Q: The target is an HMA domain-containing protein from a Nitrospirota bacterium.

Target sequence: MALTVGLAVFQPAGASHAAMERVPVMLTGPGCDTHENELSKALLTLQGVNAAHFHRIPDHVLVDITVGMITPEELVQHLNTAATSWQCRAEIMQSCITAPPAPQTRKDAP

Starting antibody Fv, each chain numbered sequentially: VH: EVQLVESGGGLVQPGGSLRLSCAASGFTLSDYLMHWVRQAPGKGLEWVAVVLPSVDLINYADSVKGRFTISADTSKNTAYLQMNSLRAEDTAVYYCSRLDPERGLELDYWGQGTLVTVSS VL: DIQMTQSPSSLSASVGDRVTITCRASQDISGPVAWYQQKPGKAPKLLIYSTDILESGVPSRFSGSRSGTDFTLTISSLQPEDFATYYCQQSLGLLGPWTFGQGTKVEIK

Computed backbone of the complex, before any changes:
């Protein structure tokens, strides 16, 4: 039986109107490249994650989140639950919260 | 040019089955979240299902869980919607659409749709 | 699930009018919104994503904004080709669910 769980009970008190934030996550360790698909799967299943940008910055993934729905710390904790078994560690960089993500057209096949 | 072309719609009796196809060109389908969205005659848009083939992630609207199966054949650059146990309320134009997970939560390209009519 | 309630359901306006369509999210915390235009017999077309960013090739008379749980699509000077139905759309994440407003039909007098 699938639980129709209304455990959105954890909306933070006083949450403001949702803003978007780009979180730079540093990926350290030899397993990060070889397990990129597993990292992608872990990120893309999270509520509050709106996009993930691999390869814009070496050894980083840029993760766009909805503020108040998931914190950068929760994001990294979730990634590390599995990533350490692959010899990969995720850390939040010192970078400040950036402006909303700029739209980028990836180069697609013509 | 990015293009999506749906096919496989038609008239079917309640309880019957149909398989819809969405042929993609101009991009590699396996890297994108491919969606089915339907629109009943005279009604609004209703999301049906999503697949990301590269990492085998799938989700369905509650209204179709257990009856519909989304899939993709990356060698043919084509997504599919297998619809079983069809009901009258499944009558709609079915669109396939694309979402780039490196861009955001928007459906940036749509096909022209294929009509499914479920009637006795 | 977040419900998106659009208003008005329909409107009639003249060429040159300013048109405003509102989509209200049912919850205080909501993700970004996309807006789509659909002409009769055609597929929807993306107009605005991330609440206020204009899709490439979309005329600058279209704009999006947010105030609290209210998301707004504005057409600053209505043109004959803007006669269509408009939908807002949101999702809480990349696996959904995706939720659309019920649509707003814009008719030209």
């Amino acid at each position: 039986m699938a639980l129709t769980v209304g455990l959105a009970v954890f909306q933070p008190a006083g949450a403001s109107h949702a803003a978007m934030e780009r979180v730079p996550v540093m990926l350290t360790g030899p397993g990060c490249d070889t397990h990129e698909n597993e990292l992608s799967k872990a990120l893309l299943t999270l509520q509050g994650v709106n996009a993930a940008h691999f390869h814009r910055i070496p050894d980083h993934v840029l993760v766009d989140i909805t503020v108040g729905m998931i914190t950068p710390e929760e994001l990294v904790q979730h990634l590390n639950t599995a990533a350490t078994s692959w010899q990969c560690r995720a850390e939040i960089m010192q970078s400040c919260i950036t402006a909303p993500p700029a739209p980028q057209t990836r180069k697609d096949a013509p | 040019e990015v293009q999506l072309v749906e096919s496989g719609g038609g008239l079917v009796q309640p309880g019957g089955s149909l398989r819809l196809s969405c042929a993609a060109s101009g991009f590699t389908l396996s890297d994108y979240l491919m969606h089915w969205v339907r629109q009943a005659p005279g009604k609004g848009l209703e999301w049906v299902a999503v697949v990301l083939p590269s990492v085998d992630l799938i989700n369905y609207a509650d209204s179709v869980k257990g009856r519909f199966t989304i899939s993709a054949d990356t060698s043919k650059n084509t997504a599919y919607l297998q619809m079983n146990s069809l009901r009258a309320e499944d009558t709609a134009v079915y669109y396939c659409s694309r979402l780039d997970p490196e861009r955001g939560l928007e459906l940036d390209y749509w096909g022209q749709g294929t009509l499914v009519t479920v009637s006795s | 699930d977040i419900q998106m309630t659009q208003s008005p359901s329909s409107l009639s306006a003249s060429v040159g009018d300013r048109v405003t369509i509102t989509c209200r999210a049912s919850q205080d915390i909501s993700g970004p919104v996309a807006w789509y235009q659909q002409k009769p017999g055609k597929a929807p077309k993306l107009l605005i994503y991330s609440t206020d960013i204009l899709e490439s090739g979309v005329p600058s008379r279209f704009s999006g904004s947010r105030s609290g749980t209210d998301f707004t699509l504005t057409i600053s000077s209505l043109q004959p080709e803007d006669f269509a139905t408009y939908y807002c759309q949101q999702s809480l994440g990349l696996l959904g669910p995706w939720t659309f407003g019920q649509g707003t039909k814009v008719e030209i007098k």

A: All structures and binding effects here are computed predictions, not measurements.

Q: Heavy Tyr32 hydrogen-bonds to target Asp108. How would binding shift with heavy Y32E?

A: It is predicted to weaken sharply, with no reliable pose. Glutamate removes the ring and may repel that aspartate.

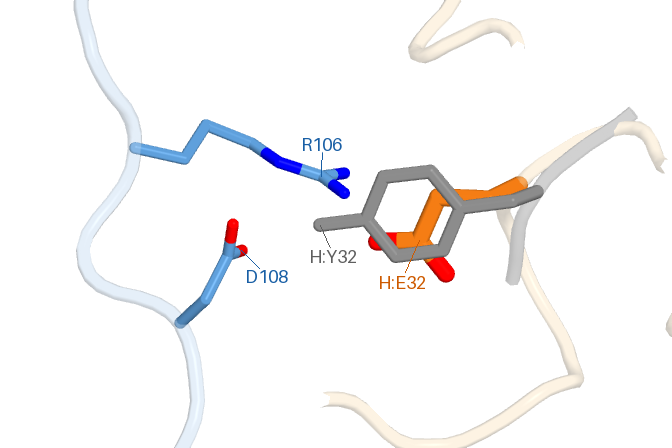
Heavy Y32E overlaid on the parent's pose by target Arg106 and Asp108, with the old side chain gray, the new orange and the target's residues blue. These views use one predicted model apiece and draw its polar contacts as dashes; the text counts only contacts that most of the models share.

Q: Can you tell me what heavy Y32M does at that same tyrosine?

A: Predicted binding drops steeply, and placement is again uncertain. Methionine is neutral, so charge alone cannot explain both losses; the ring or its hydroxyl may matter.

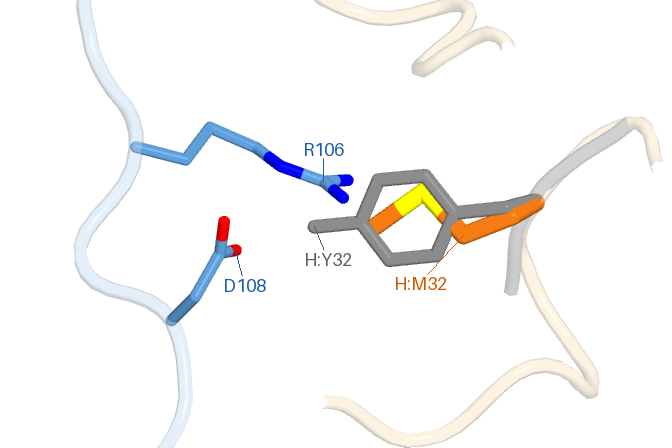
Heavy Y32M overlaid on the parent's pose by target Arg106 and Asp108.

Q: Besides that tyrosine, light Pro32 rests on target Met20 and Asn50, and light Ile53 grazes target Pro103. Is heavy Y32S with light P32Y/I53F an improvement or a regression?

A: A large predicted regression, without a dependable pose. Serine also lacks the ring, and tyrosine may crowd the proline's site, but the effects cannot be separated.

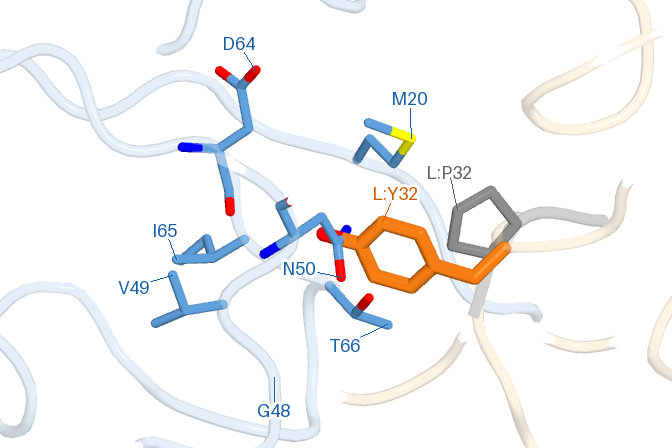
Light P32Y overlaid on the parent's pose near target Met20, Asn50 and Asp64.

Q: Heavy Pro101 makes a backbone-to-backbone hydrogen bond with target Ala52, and heavy Leu105 lies against target Asn50. What would heavy P101R/L105W do?

A: Binding would probably weaken greatly. No trustworthy pose emerges. Losing proline's rigidity and adding bulk could disrupt this loop's pairing with the target strand.

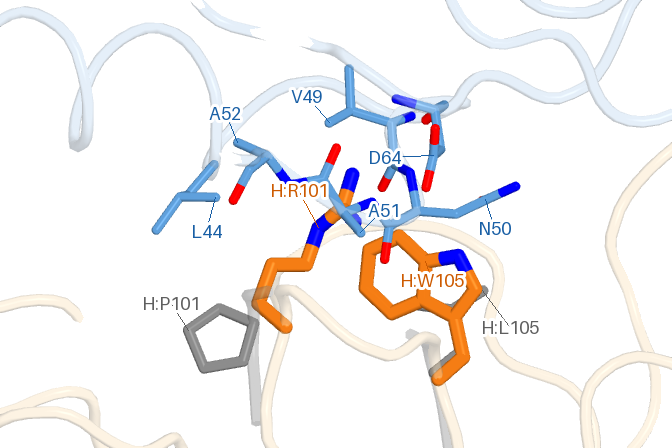
Heavy P101R/L105W overlaid on the parent's pose near target Leu44, Asn50 and Ala52.

Q: Heavy Glu102 packs against target His53 with a backbone hydrogen bond. Light Leu92 pairs backbones with target Gly48 and touches Met69. How does binding move with heavy E102D/L105G and light L92Q?

A: Far downward in the prediction, with the pose unresolved. Glycine abandons Leu105's packing on target Asn50, aspartate is shorter and glutamine more polar; any could contribute.

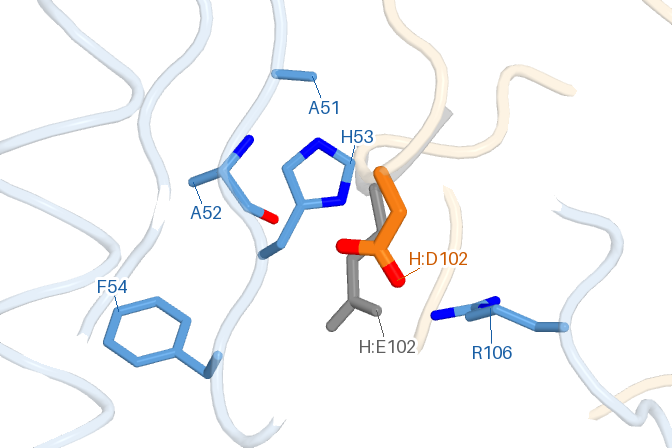
Heavy E102D overlaid on the parent's pose near target Ala52, His53 and Phe54.

Q: Light Gly93 skims target Leu46, Gly48 and Val49, while light Leu94 sits on target Leu44 and Asn50. Is light G93P/L94D better or worse?

A: Much worse as modelled, with no convincing placement. Proline may distort the loop, and aspartate probably suits the hydrophobic Leu44 poorly.

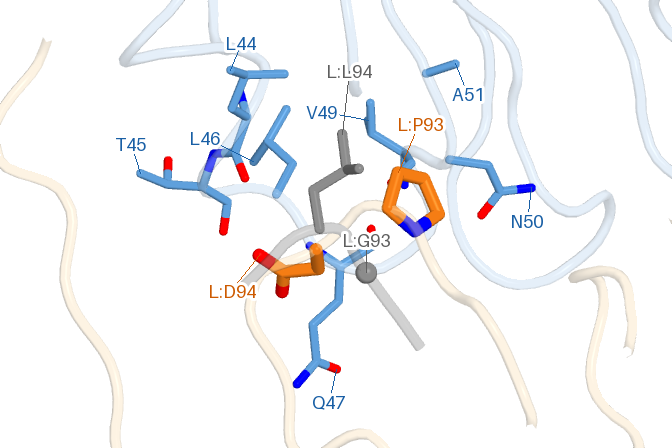
Light G93P/L94D overlaid on the parent's pose near target Leu44, Val49 and Asn50.

Q: Heavy Val55 contacts target Asn37, and heavy Tyr32 and light Leu94 retain their original contacts. How would binding respond to heavy Y32F/V55L with light L94P?

A: It would probably strengthen, and this design becomes the parent. The pose shifts: Leu55 spans target Asn37, Ser40 and Lys41, and heavy Pro101 gains target Leu44. Pro94 makes only light contact and Phe32 nothing steady, so tyrosine's hydrogen bond is dispensable here. Leucine's longer reach along the helix may help, though no swap is isolated.

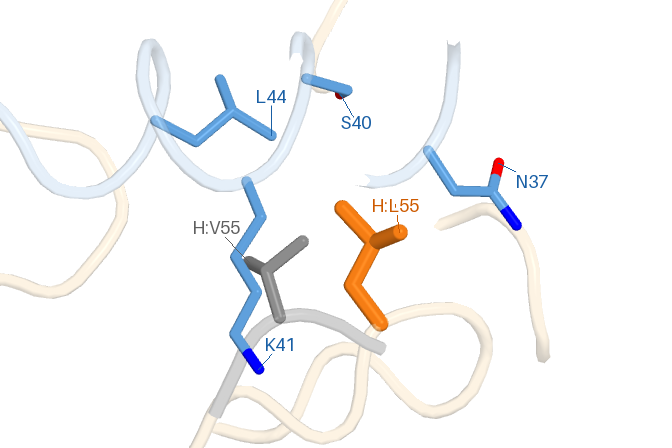
Heavy V55L beside target Asn37, Ser40, Lys41 and Leu44.

Q: Light Ile29 leans on target Met69, and light Ser30 brushes target Thr66. Which way does light I29V/S30V move binding?

A: Upward, by prediction, so both swaps join the parent. Val29 covers target Gly68 and Met69, perhaps fitting that loop better, while Val30 still just brushes Thr66. Elsewhere, target Arg106 forms a salt bridge with heavy Asp108 but also lies near the like-charged heavy Arg98.

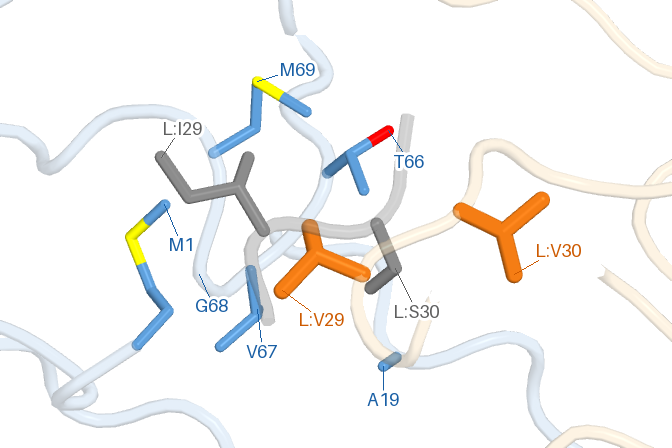
Light I29V/S30V near target Thr66, Gly68 and Met69.

Q: Heavy Asp108 holds that salt bridge, light Pro94 grazes target Leu44, Val49 and Asn50, and light Leu95 meets target Thr45. Is heavy D108R with light P94A/L95E a gain or a loss?

A: A predicted loss. Ala94 packs against Leu44 and Glu95 keeps Thr45, but the bridge disappears and heavy Leu57 leaves target Lys41 and Thr45. Poorer coverage of the helix may be the cost.

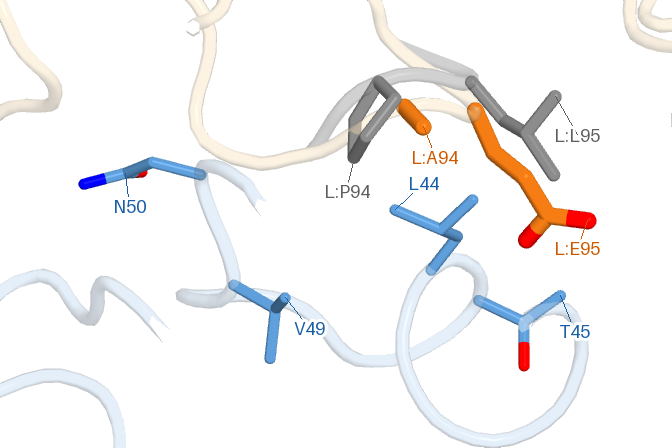
Light P94A/L95E beside target Leu44, Thr45 and Asn50.

Q: Heavy Arg103 sits near target Arg106, a like charge, and light Val30 and Gly31 skim target Thr66. What would heavy R103G with light V30I/G31W do?

A: Binding would likely weaken severely, and the pose becomes unreliable. Any relief from repulsion may be outweighed by a floppier heavy loop or by tryptophan's bulk.

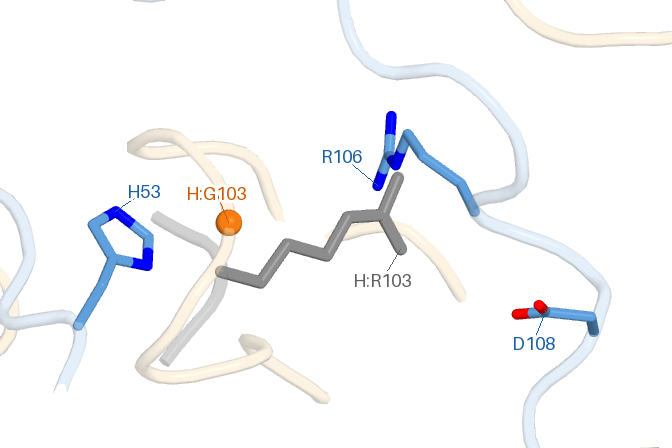
Heavy R103G near target His53, Arg106 and Asp108.

Q: Heavy Leu57 rests on target Lys41 and Thr45, and light Thr51 grazes target Ser16. How does binding change with heavy L57F and light T51S?

A: It falls steeply in the prediction. Phe57 keeps both contacts and, like light Pro94, now packs against target Leu44, while Ser51 has no lasting contact. The added packing doesn't explain the loss, though the pose shifts, perhaps to accommodate the ring.

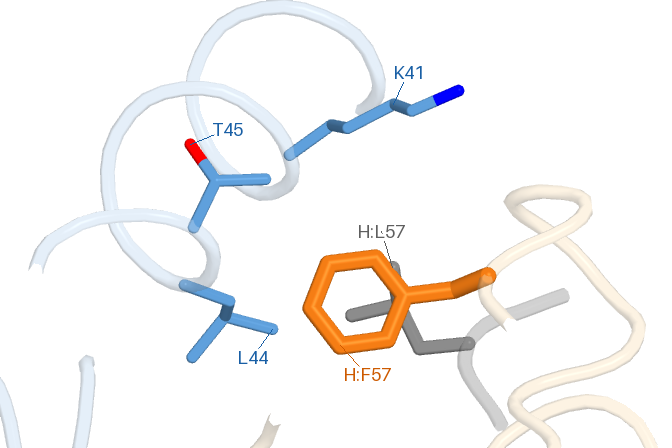
Heavy L57F beside target Lys41, Leu44 and Thr45.

Q: Heavy Arg103 is still near target Arg106, light Gly31 near target Thr66, and light Leu92 on target Gly48 and Met69. Does heavy R103Y with light G31R/L92V improve on the parent?

A: It is a large predicted regression. Tyr103 packs against Arg106, Arg31 reaches Thr66 and Met69, and Val92 adds target Gln47 while keeping the old contacts. However, the pose moves and light Pro32 loses target Asn50, so the new contacts may come at the expense of overall fit.

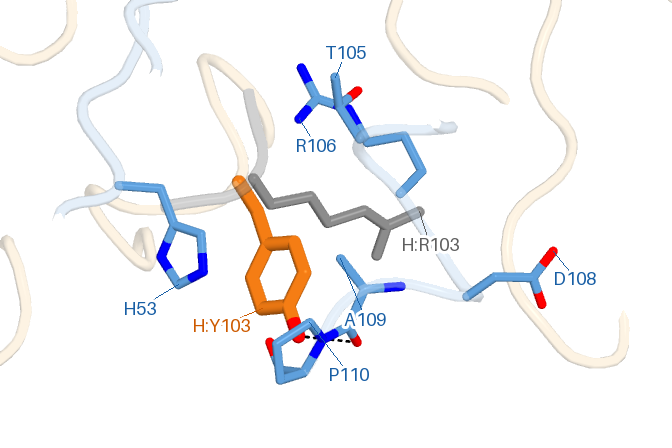
Heavy R103Y near target His53, Arg106 and Asp108.

Q: Heavy Leu57 covers target Lys41 and Thr45, and light Tyr49 brushes target Gln104. How would binding shift with heavy L57D and light Y49F?

A: It would likely weaken. Asp57 only grazes Thr45, and Phe49 has no steady partner. In the shifted pose, heavy Leu55 loses target Ser40 and a backbone hydrogen bond to Lys41. That lysine seems to offer a packing surface here more than a charge to pair with.

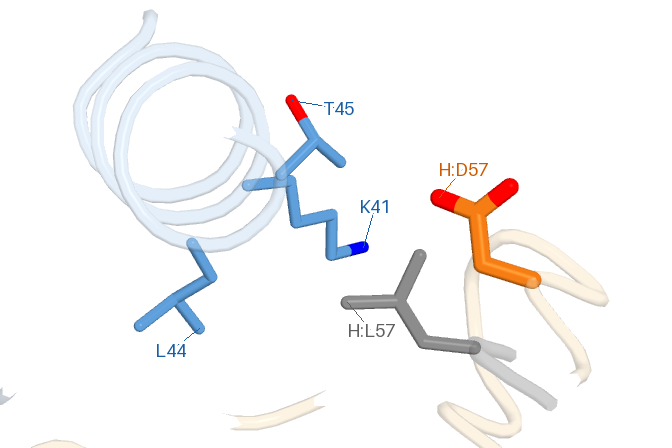
Heavy L57D near target Lys41, Leu44 and Thr45.

Q: Light Gly31 lightly touches target Thr66. What happens to binding with light G31P alone?

A: It is predicted to fall. Pro31 meets target Met69 and light Leu92 gains target Gln47, while the charged contacts with target Arg106 vanish. All the designs replacing this glycine fare worse, suggesting that its small size or backbone freedom matters.

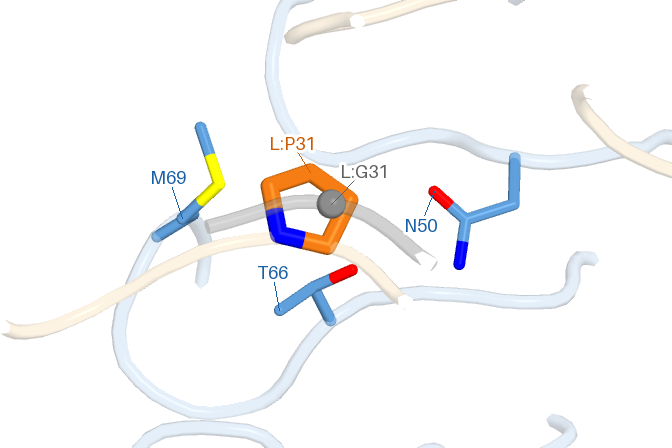
Light G31P near target Asn50, Thr66 and Met69.

Q: Heavy Leu99 has no consistent target contact. Is heavy L99Q an improvement or a regression?

A: A predicted improvement, and it is kept. Gln99 has no steady contact either, but light Pro94 settles against target Leu44. Target Arg106 loses both its salt bridge and its unfavorable neighbors, heavy Arg98 and Arg103. These changes also occur in losing designs, so they don't explain the gain; an indirect effect on loop shape is possible.

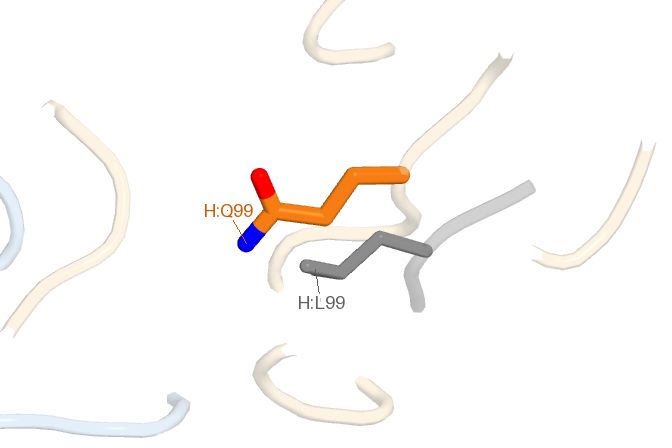
Heavy L99Q, with no target residue close enough to be drawn.

Q: Which design is best overall?

A: The one carrying heavy Y32F/V55L/L99Q and light I29V/S30V/L94P, predicted to bind far better than the start, with a confidently modelled interface.

Its sequence: VH: EVQLVESGGGLVQPGGSLRLSCAASGFTLSDFLMHWVRQAPGKGLEWVAVVLPSLDLINYADSVKGRFTISADTSKNTAYLQMNSLRAEDTAVYYCSRQDPERGLELDYWGQGTLVTVSS VL: DIQMTQSPSSLSASVGDRVTITCRASQDVVGPVAWYQQKPGKAPKLLIYSTDILESGVPSRFSGSRSGTDFTLTISSLQPEDFATYYCQQSLGPLGPWTFGQGTKVEIK

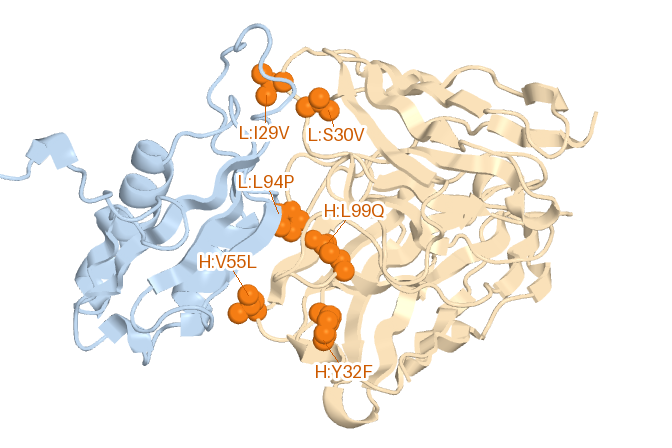
The final complex, target pale blue and binder pale orange, with side chains that differ from the start as orange spheres.

Q: What does this target want from a binder?

A: The predictions favor medium-sized nonpolar side chains along the target helix: heavy Leu55 on Asn37, Ser40 and Lys41, heavy Leu57 on Lys41 and Thr45, heavy Pro101 and light Pro94 on Leu44, and light Leu95 on Thr45.

They also favor preserving hydrogen bonds from the backbones of heavy Pro101 and Glu102 to target Ala52 and His53, and of light Leu92 and Gly96 to target Gly48 and Gln47. Heavy Leu105 and light Pro32 cover target Asn50, while aliphatic light Val29 and Leu92 cover target Met69.

Keep an aromatic ring at heavy 32, glycine at light 31 and glutamine at heavy 99. Although most swaps come in groups, the predictions discourage acidic residues facing the helix and bulky rings at heavy 57 or 105 and light 31 or 32. The salt bridge to target Arg106 appears optional, and extra contacts alone do not promise better predicted binding.